# A helical minibinder for a CFEM domain-containing protein

An exposed leucine, with glutamates nearby, marks the helical site on this CFEM domain-containing protein from Agaricales. A 68-residue minibinder lies across it. Every structure and binding effect described here is computed, and none has been measured.

Target sequence: MRFSKALLLTALATASSASVLMWRRQDIPQCALKCRASTDPGGCDLDDSACLCKNEDFVTNVKECITDTCDADDVATSLEIIEAQCAAAGVPIDA

Starting binder: PSEEEILKRIYSKLKSFASYLINRIKYVKRKLKNNPKEKYIIRYLFKELMIVIKLERIVEARIEELAQ

The predicted pose of the binder on its target:
Amino acid sequence: MRFSKALLLTALATASSASVLMWRRQDIPQCALKCRASTDPGGCDLDDSACLCKNEDFVTNVKECITDTCDADDVATSLEIIEAQCAAAGVPIDA
Amino acid sequence: PSEEEILKRIYSKLKSFASYLINRIKYVKRKLKNNPKEKYIIRYLFKELMIVIKLERIVEARIEELAQ
């Protein structure tokens, strides 16, 4: 594969003001990522958001870990991200 | 005081109340450990906290609009 074909793929990506906004849109706090990684997924695959959001114990335990571990601004951000991710997965959690 | 100054004061109070609710959640976790009411109270406090967070965002957006 020649590198010049990679330049053509990059040119298609430059229609991509939206992709710059997407990578900046949801900076997940590190403390929340640690909480998600350290919480028992209850048999769900870690990339299966619908499964994780249906697991009420997982969601509650992650939210409690976040309140114990994150500062107040990161708590607010992380809880909004969880709500948005579960809604996007078709499993809205209670408000 | 200007609308912007009033909203900044409200925003500060909302942040303080969010911090209070976070501390209430921590307190309930510790004091009601193994109590059947613990999960009910925790869910209520998270519901209140989510309302406060949404109000913070509305006030923050209005402050940014006024700062233009």

At the start, the binder's second helix sets F46, L49, M50 and I53 against that leucine, target L79, while K54 and R57 form salt bridges with target E83 and E80. On the first helix, I22 rests on target A72 and V75, I25 rests on T67, and K15 and K29 pair with D73 and D68.

Each step mutates the best binder so far, called the parent, and is compared with it. The parent changes only where stated.

## The periphery

Step 1 changes E to P at position 38, Y to E at 40 and E to I at 48, and predicted affinity falls. Binder E38 no longer places a negative charge near target E64, but none of the new side chains makes a lasting contact. The cost may lie within the binder's second helix, which carries all these mutations.

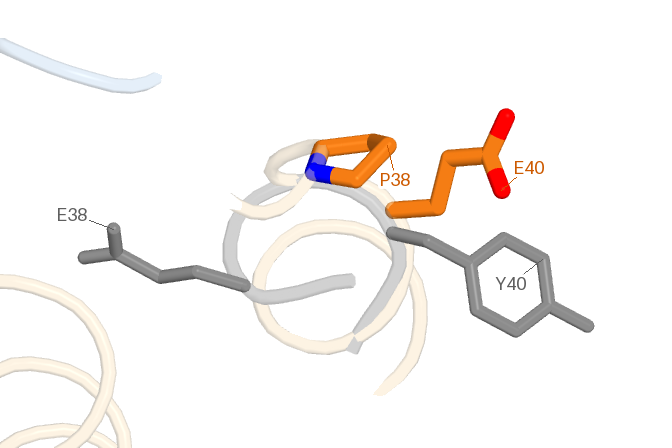
E to P at 38 and Y to E at 40, with old side chains gray, new ones orange and no target residue (blue in later close-ups) near enough to draw. Only one of the repeated predictions is pictured each time, with dashes for its possible hydrogen bonds; only those that persist from model to model count as bonds in the text.

With L to M at position 32 and V to T at 52, step 2 is predicted to bind more tightly and becomes the parent. Neither position holds on to the target before or after. Binder E38 is no longer close to target E64, so reduced repulsion may contribute.

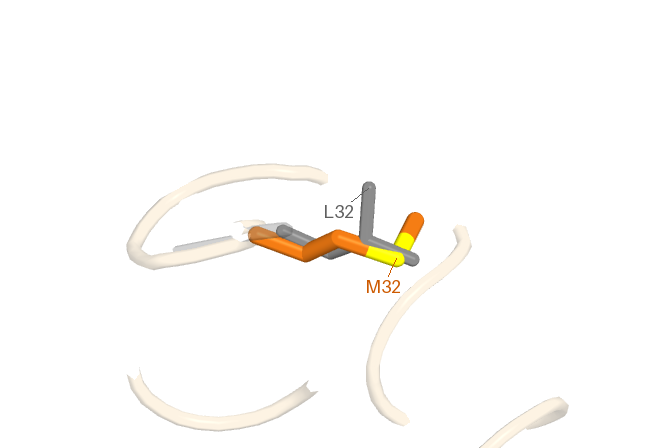
L to M at 32, with no target residue near enough to draw.

## Around target E64, T67 and D68

Step 3, K to E at position 26 and R to Q at 43, is a far poorer predicted binder, with no reliable placement on the target. In the parent, K26 only grazes target T67 and D68, and R43 grazes A95. Both mutations remove positive charge, and a glutamate near D68 plausibly adds repulsion.

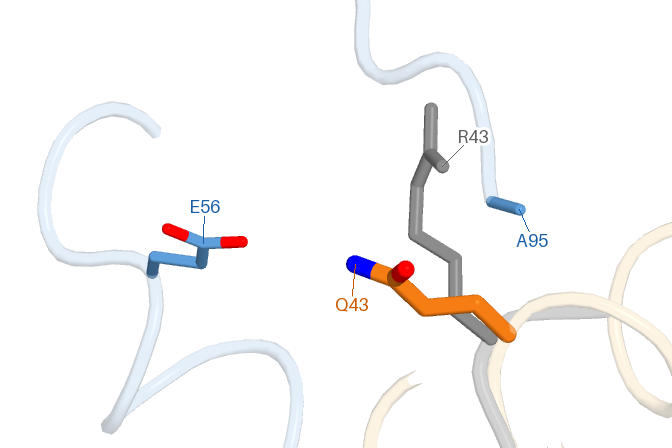
R to Q at 43, overlaid on the parent's pose with target E56 and A95.

L to H at position 49 and I to L at 53 are predicted to impair binding severely in step 4. The parent's L49 lies against target L79, and its I53 against A76, L79 and E80, whereas the variant cannot be placed with confidence. A polar ring probably suits this patch badly, though the reshaped side chain at 53 may share the blame.

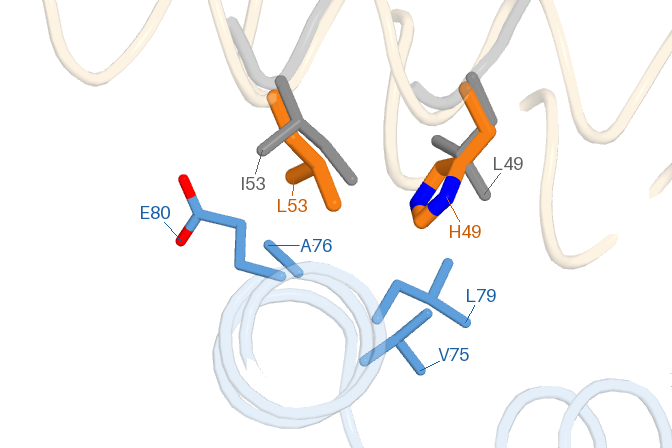
L to H at 49 and I to L at 53, overlaid on the parent's pose with target V75, A76, L79 and E80.

In step 5, K to T at position 26 and K to Y at 29 make predicted binding much weaker and leave the pose uncertain. Binder K29 normally rests on target E64 and pairs with D68. Tyrosine cannot form that salt bridge, and threonine at 26 removes further positive charge from the same acidic neighbourhood.

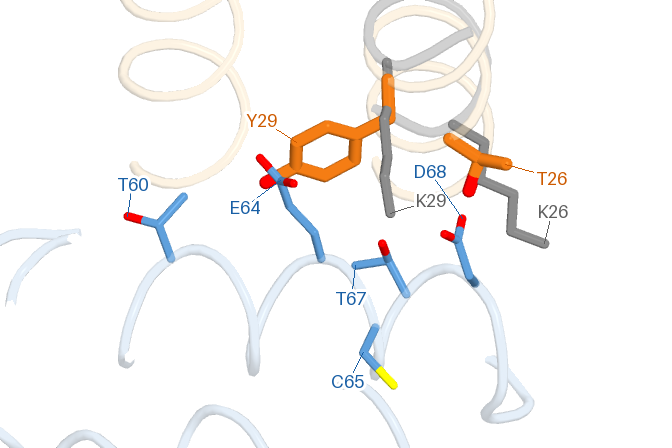
K to T at 26 and K to Y at 29, overlaid on the parent's pose near target E64, T67 and D68.

Step 6 brings K to S at position 37 and R to K at 43, and predicted affinity is essentially unchanged. Position 37 has no stable contact either way, and the binder's light touch on target A95 appears dispensable.

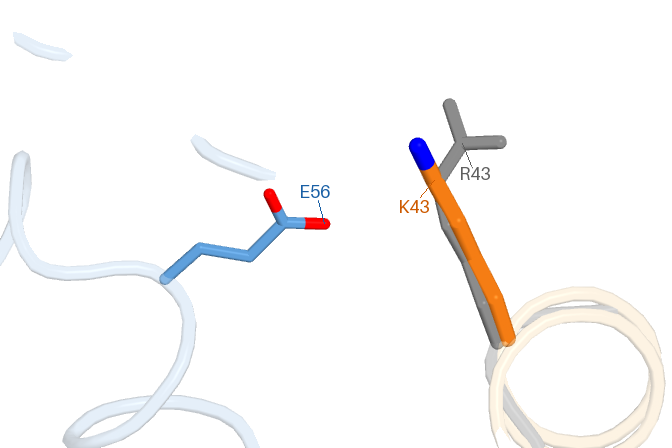
R to K at 43, with target E56.

After K to H at position 29 and F to D at 46 in step 7, predicted affinity falls sharply and no dependable pose emerges. The parent's F46 spans target K63, E64, T67 and L79. Aspartate replaces that broad ring with a small negative group near E64, while histidine, mostly uncharged, is unlikely to preserve the bridge to D68.

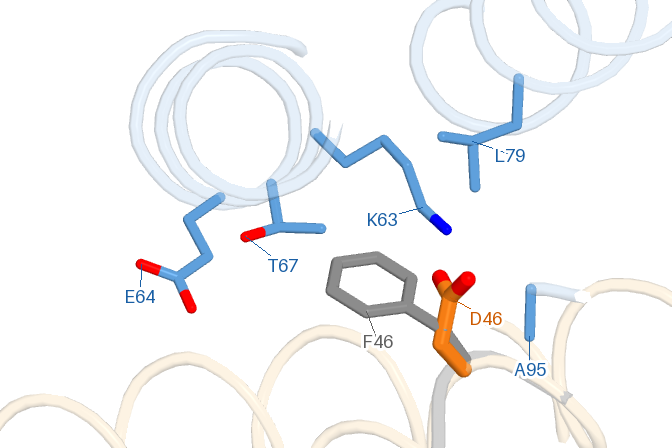
F to D at 46, overlaid on the parent's pose with target K63, E64, T67 and L79.

## Target L79 and its surroundings

Step 8, I to V at position 42 and M to G at 50, is predicted to bind more weakly. Position 42 still skims target E64, but glycine gives up methionine's packing on L79 and only brushes A95. Binder E38 also returns close to target E64. Lost packing, repulsion and glycine's poor fit in a helix may all contribute.

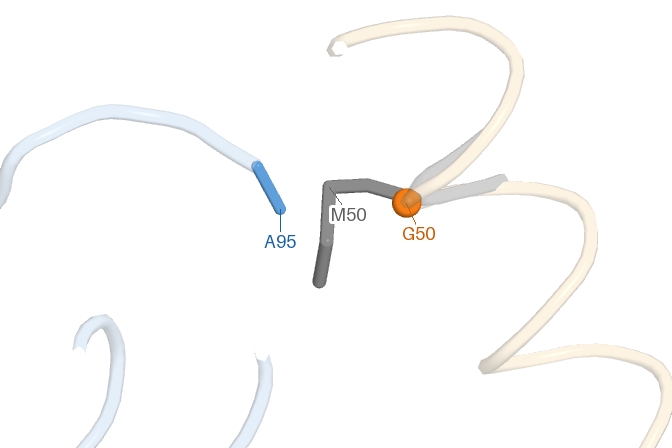
M to G at 50, with target A95.

V to I at position 28 and M to R at 50 give a much poorer predicted binder in step 9. Position 28 stays out of steady contact. Arginine leaves target L79 to lie against E83, D94 and A95, forming a salt bridge with E83. As with glycine, the loss suggests that hydrophobic cover for L79 matters, and a new charge pair does not rescue this variant.

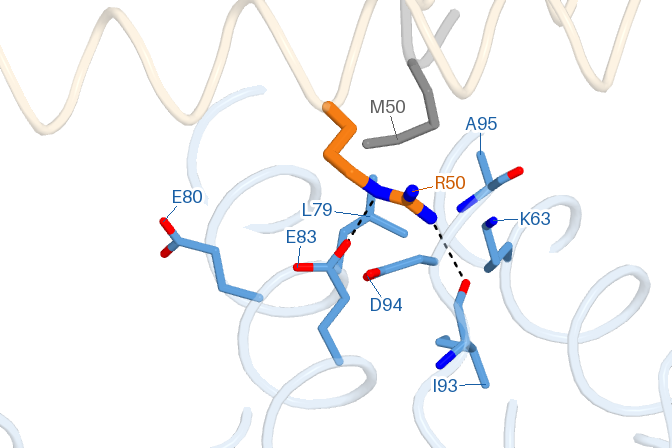
M to R at 50, with target L79, E83, D94 and A95.

Step 10 combines A to M at position 18, S to N at 19 and R to K at 43, and predicted binding stays about level. The new contacts are all glancing: M18 reaches target A76, N19 brushes A72 as serine did, and K43 trades A95 for E56.

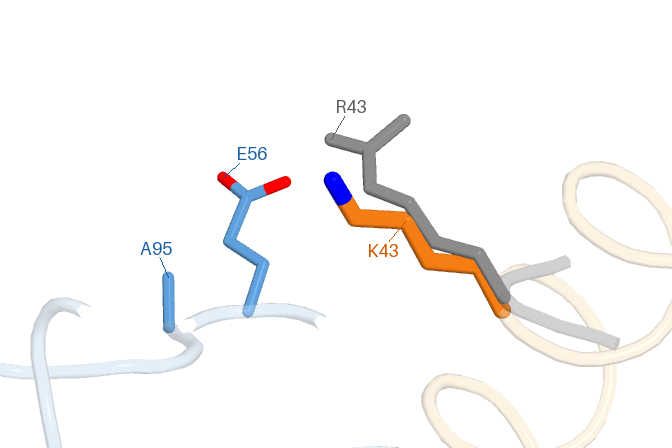
R to K at 43, with target E56 and A95.

In step 11, I to V at position 25 and L to I at 49 are predicted to impair binding. The shorter valine hardly reaches target T67, the differently branched isoleucine hardly reaches L79, and binder I22 loses its packing on A72. Binder K39 gains a hydrogen bond to target N61 and a salt bridge to E64, and R43 pairs with D57. These polar gains apparently fail to offset the looser fit.

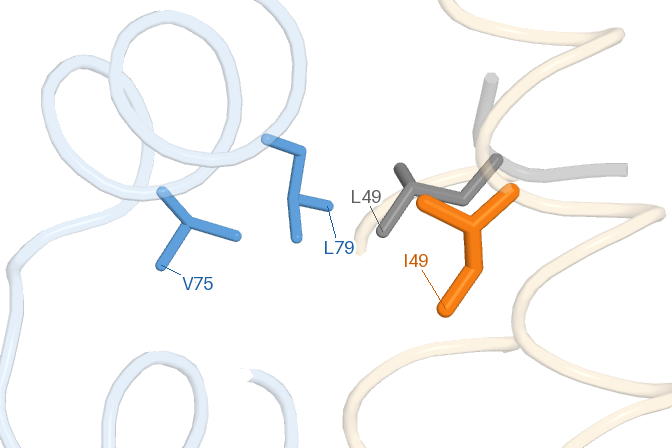
L to I at 49, with target V75 and L79.

## Across both binder helices

Step 12 changes I to Y at position 22 and R to S at 57, and predicted affinity drops steeply, with no trustworthy pose. Tyrosine may be too bulky where I22 fits against target A72 and V75. Serine is too short to reproduce R57's packing on target E80 and lacks the charge to pair with it.

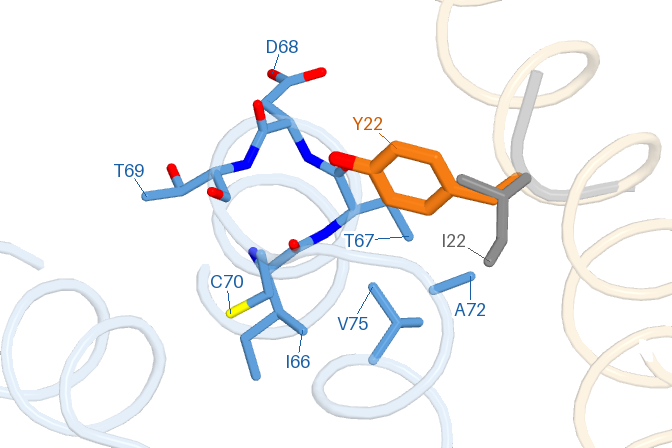
I to Y at 22, overlaid on the parent's pose near target T67, A72 and V75.

With K to L at position 29, F to Y at 46 and R to L at 57, step 13 is predicted to bind far more weakly. Its placement is uncertain. The leucines cannot form the bridges to target D68 and E80, so the result says little about the extra hydroxyl at 46 alone.

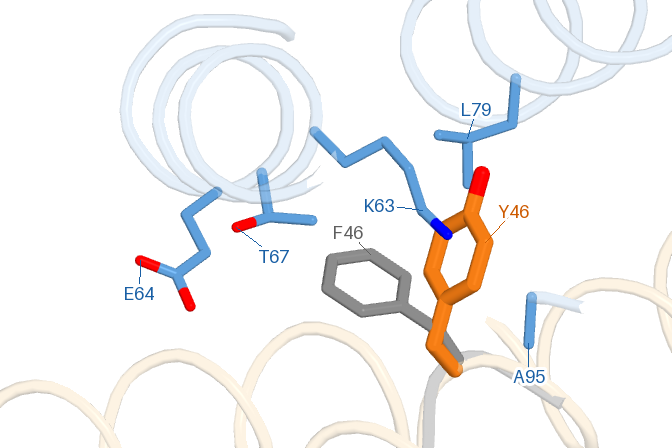
F to Y at 46, overlaid on the parent's pose with target K63, E64, T67 and L79.

Step 14, E to M at position 4, R to K at 43 and L to K at 55, is a better predicted binder and takes over as parent. No new side chain contacts the target steadily, and position 43 loses its brush with A95, so contacts do not explain the gain. The binder's more positive net charge may suit this acidic target.

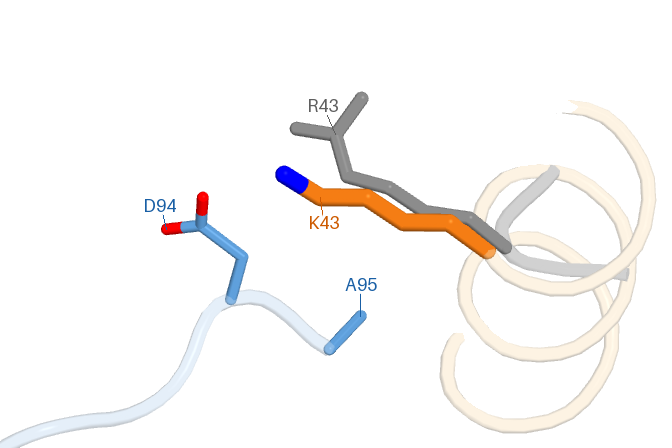
R to K at 43, with target D94 and A95.

K to E at position 13 and A to M at 18 make predicted binding weaker in step 15. Position 13 remains free of stable contacts, M18 grazes target A76, and binder M50 and I53 gain packing on target E83 and L79 respectively. Those additions do not account for a loss, but the charge reversal might.

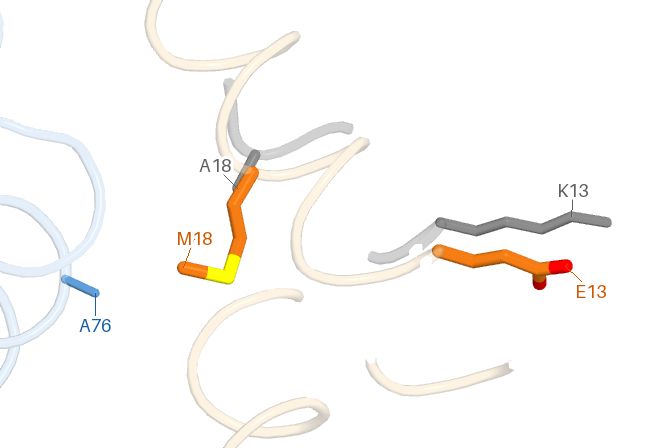
K to E at 13 and A to M at 18, with target A76.

Step 16 introduces S to H at position 19, K to L at 29 and F to A at 46, and predicted affinity falls a long way. The binder adopts a different pose. H19 leaves target A72, L29 lies on K63 and E64 without the D68 bridge, and A46 keeps only L79 from the ring's footprint. Losing both the ring and the charge plausibly lets the binder slip.

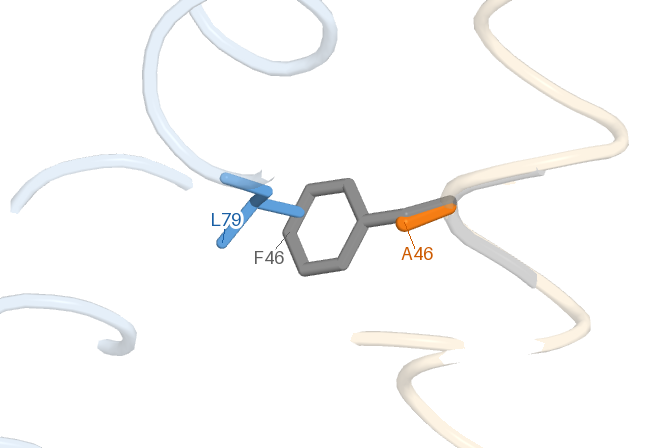
F to A at 46, with target L79.

## The rim at target A72 and E83

In step 17, A to M at position 18 and E to I at 56 are predicted to improve binding, and this design becomes the parent. Methionine now packs against target A72, where alanine had no steady contact. Position 56 makes no lasting contact but sheds a negative charge. Methionine at 18 also appears in steps 10 and 15 without a gain, so its value may depend on its company.

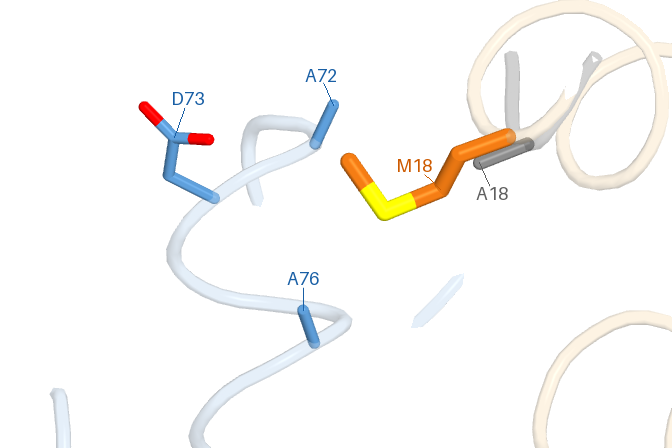
A to M at 18, with target A72, D73 and A76.

Step 18, K to E at position 39 and K to L at 54, is predicted to bind more weakly. Leucine loses lysine's salt bridge with target E83 and finds no replacement contact. Position 39 has no stable partner either way, though its charge reversal may add to the cost.

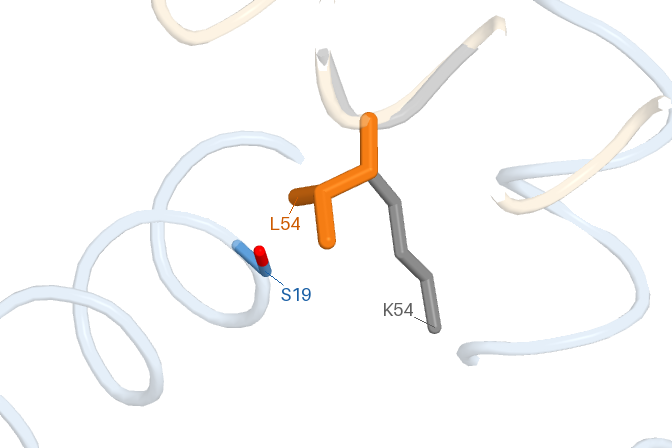
K to L at 54, with target S19.

## The whole interface

The best design comes from step 17 and also carries the mutations of steps 2 and 14. Its predicted binding is far stronger than the starting binder's, and its interface is confidently modelled.

Final binder: PSEMEILKRIYSKLKSFMSYLINRIKYVKRKMKNNPKEKYIIKYLFKELMITIKKIRIVEARIEELAQ

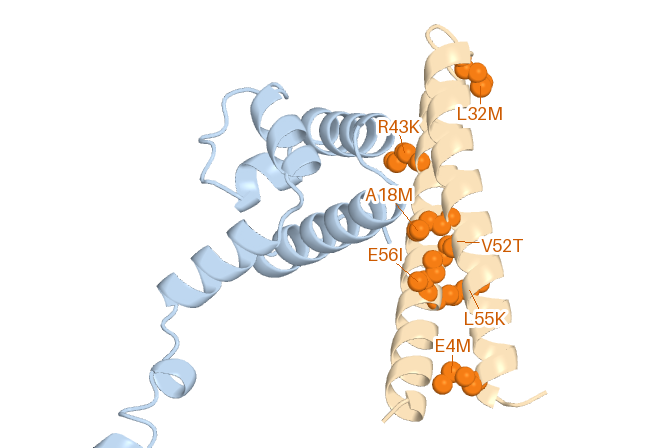
The final complex, with the target pale blue, the binder pale orange and side chains that differ from the start as orange spheres.

The predictions favor a closely fitted hydrophobic centre. Binder F46 supplies a broad ring across target K63, E64, T67 and L79, while L49, M50 and I53 provide further aliphatic cover for L79. On the first helix, I25 meets target T67, I22 meets A72 and V75, and M18 extends the packing on A72.

Around this centre, the predictions favor long basic side chains, with binder K15 pairing with target D73, K54 with E83 and R57 with E80. Binder K29 also looks worth keeping, although in the final model it rests on target E64 without its earlier bridge to D68.

The predictions argue against shrinking the central side chains or making them polar, trading packing for salt bridges, and replacing lysines with glutamates. Every step changes several residues together, so these preferences are firmer as a pattern than at any single position.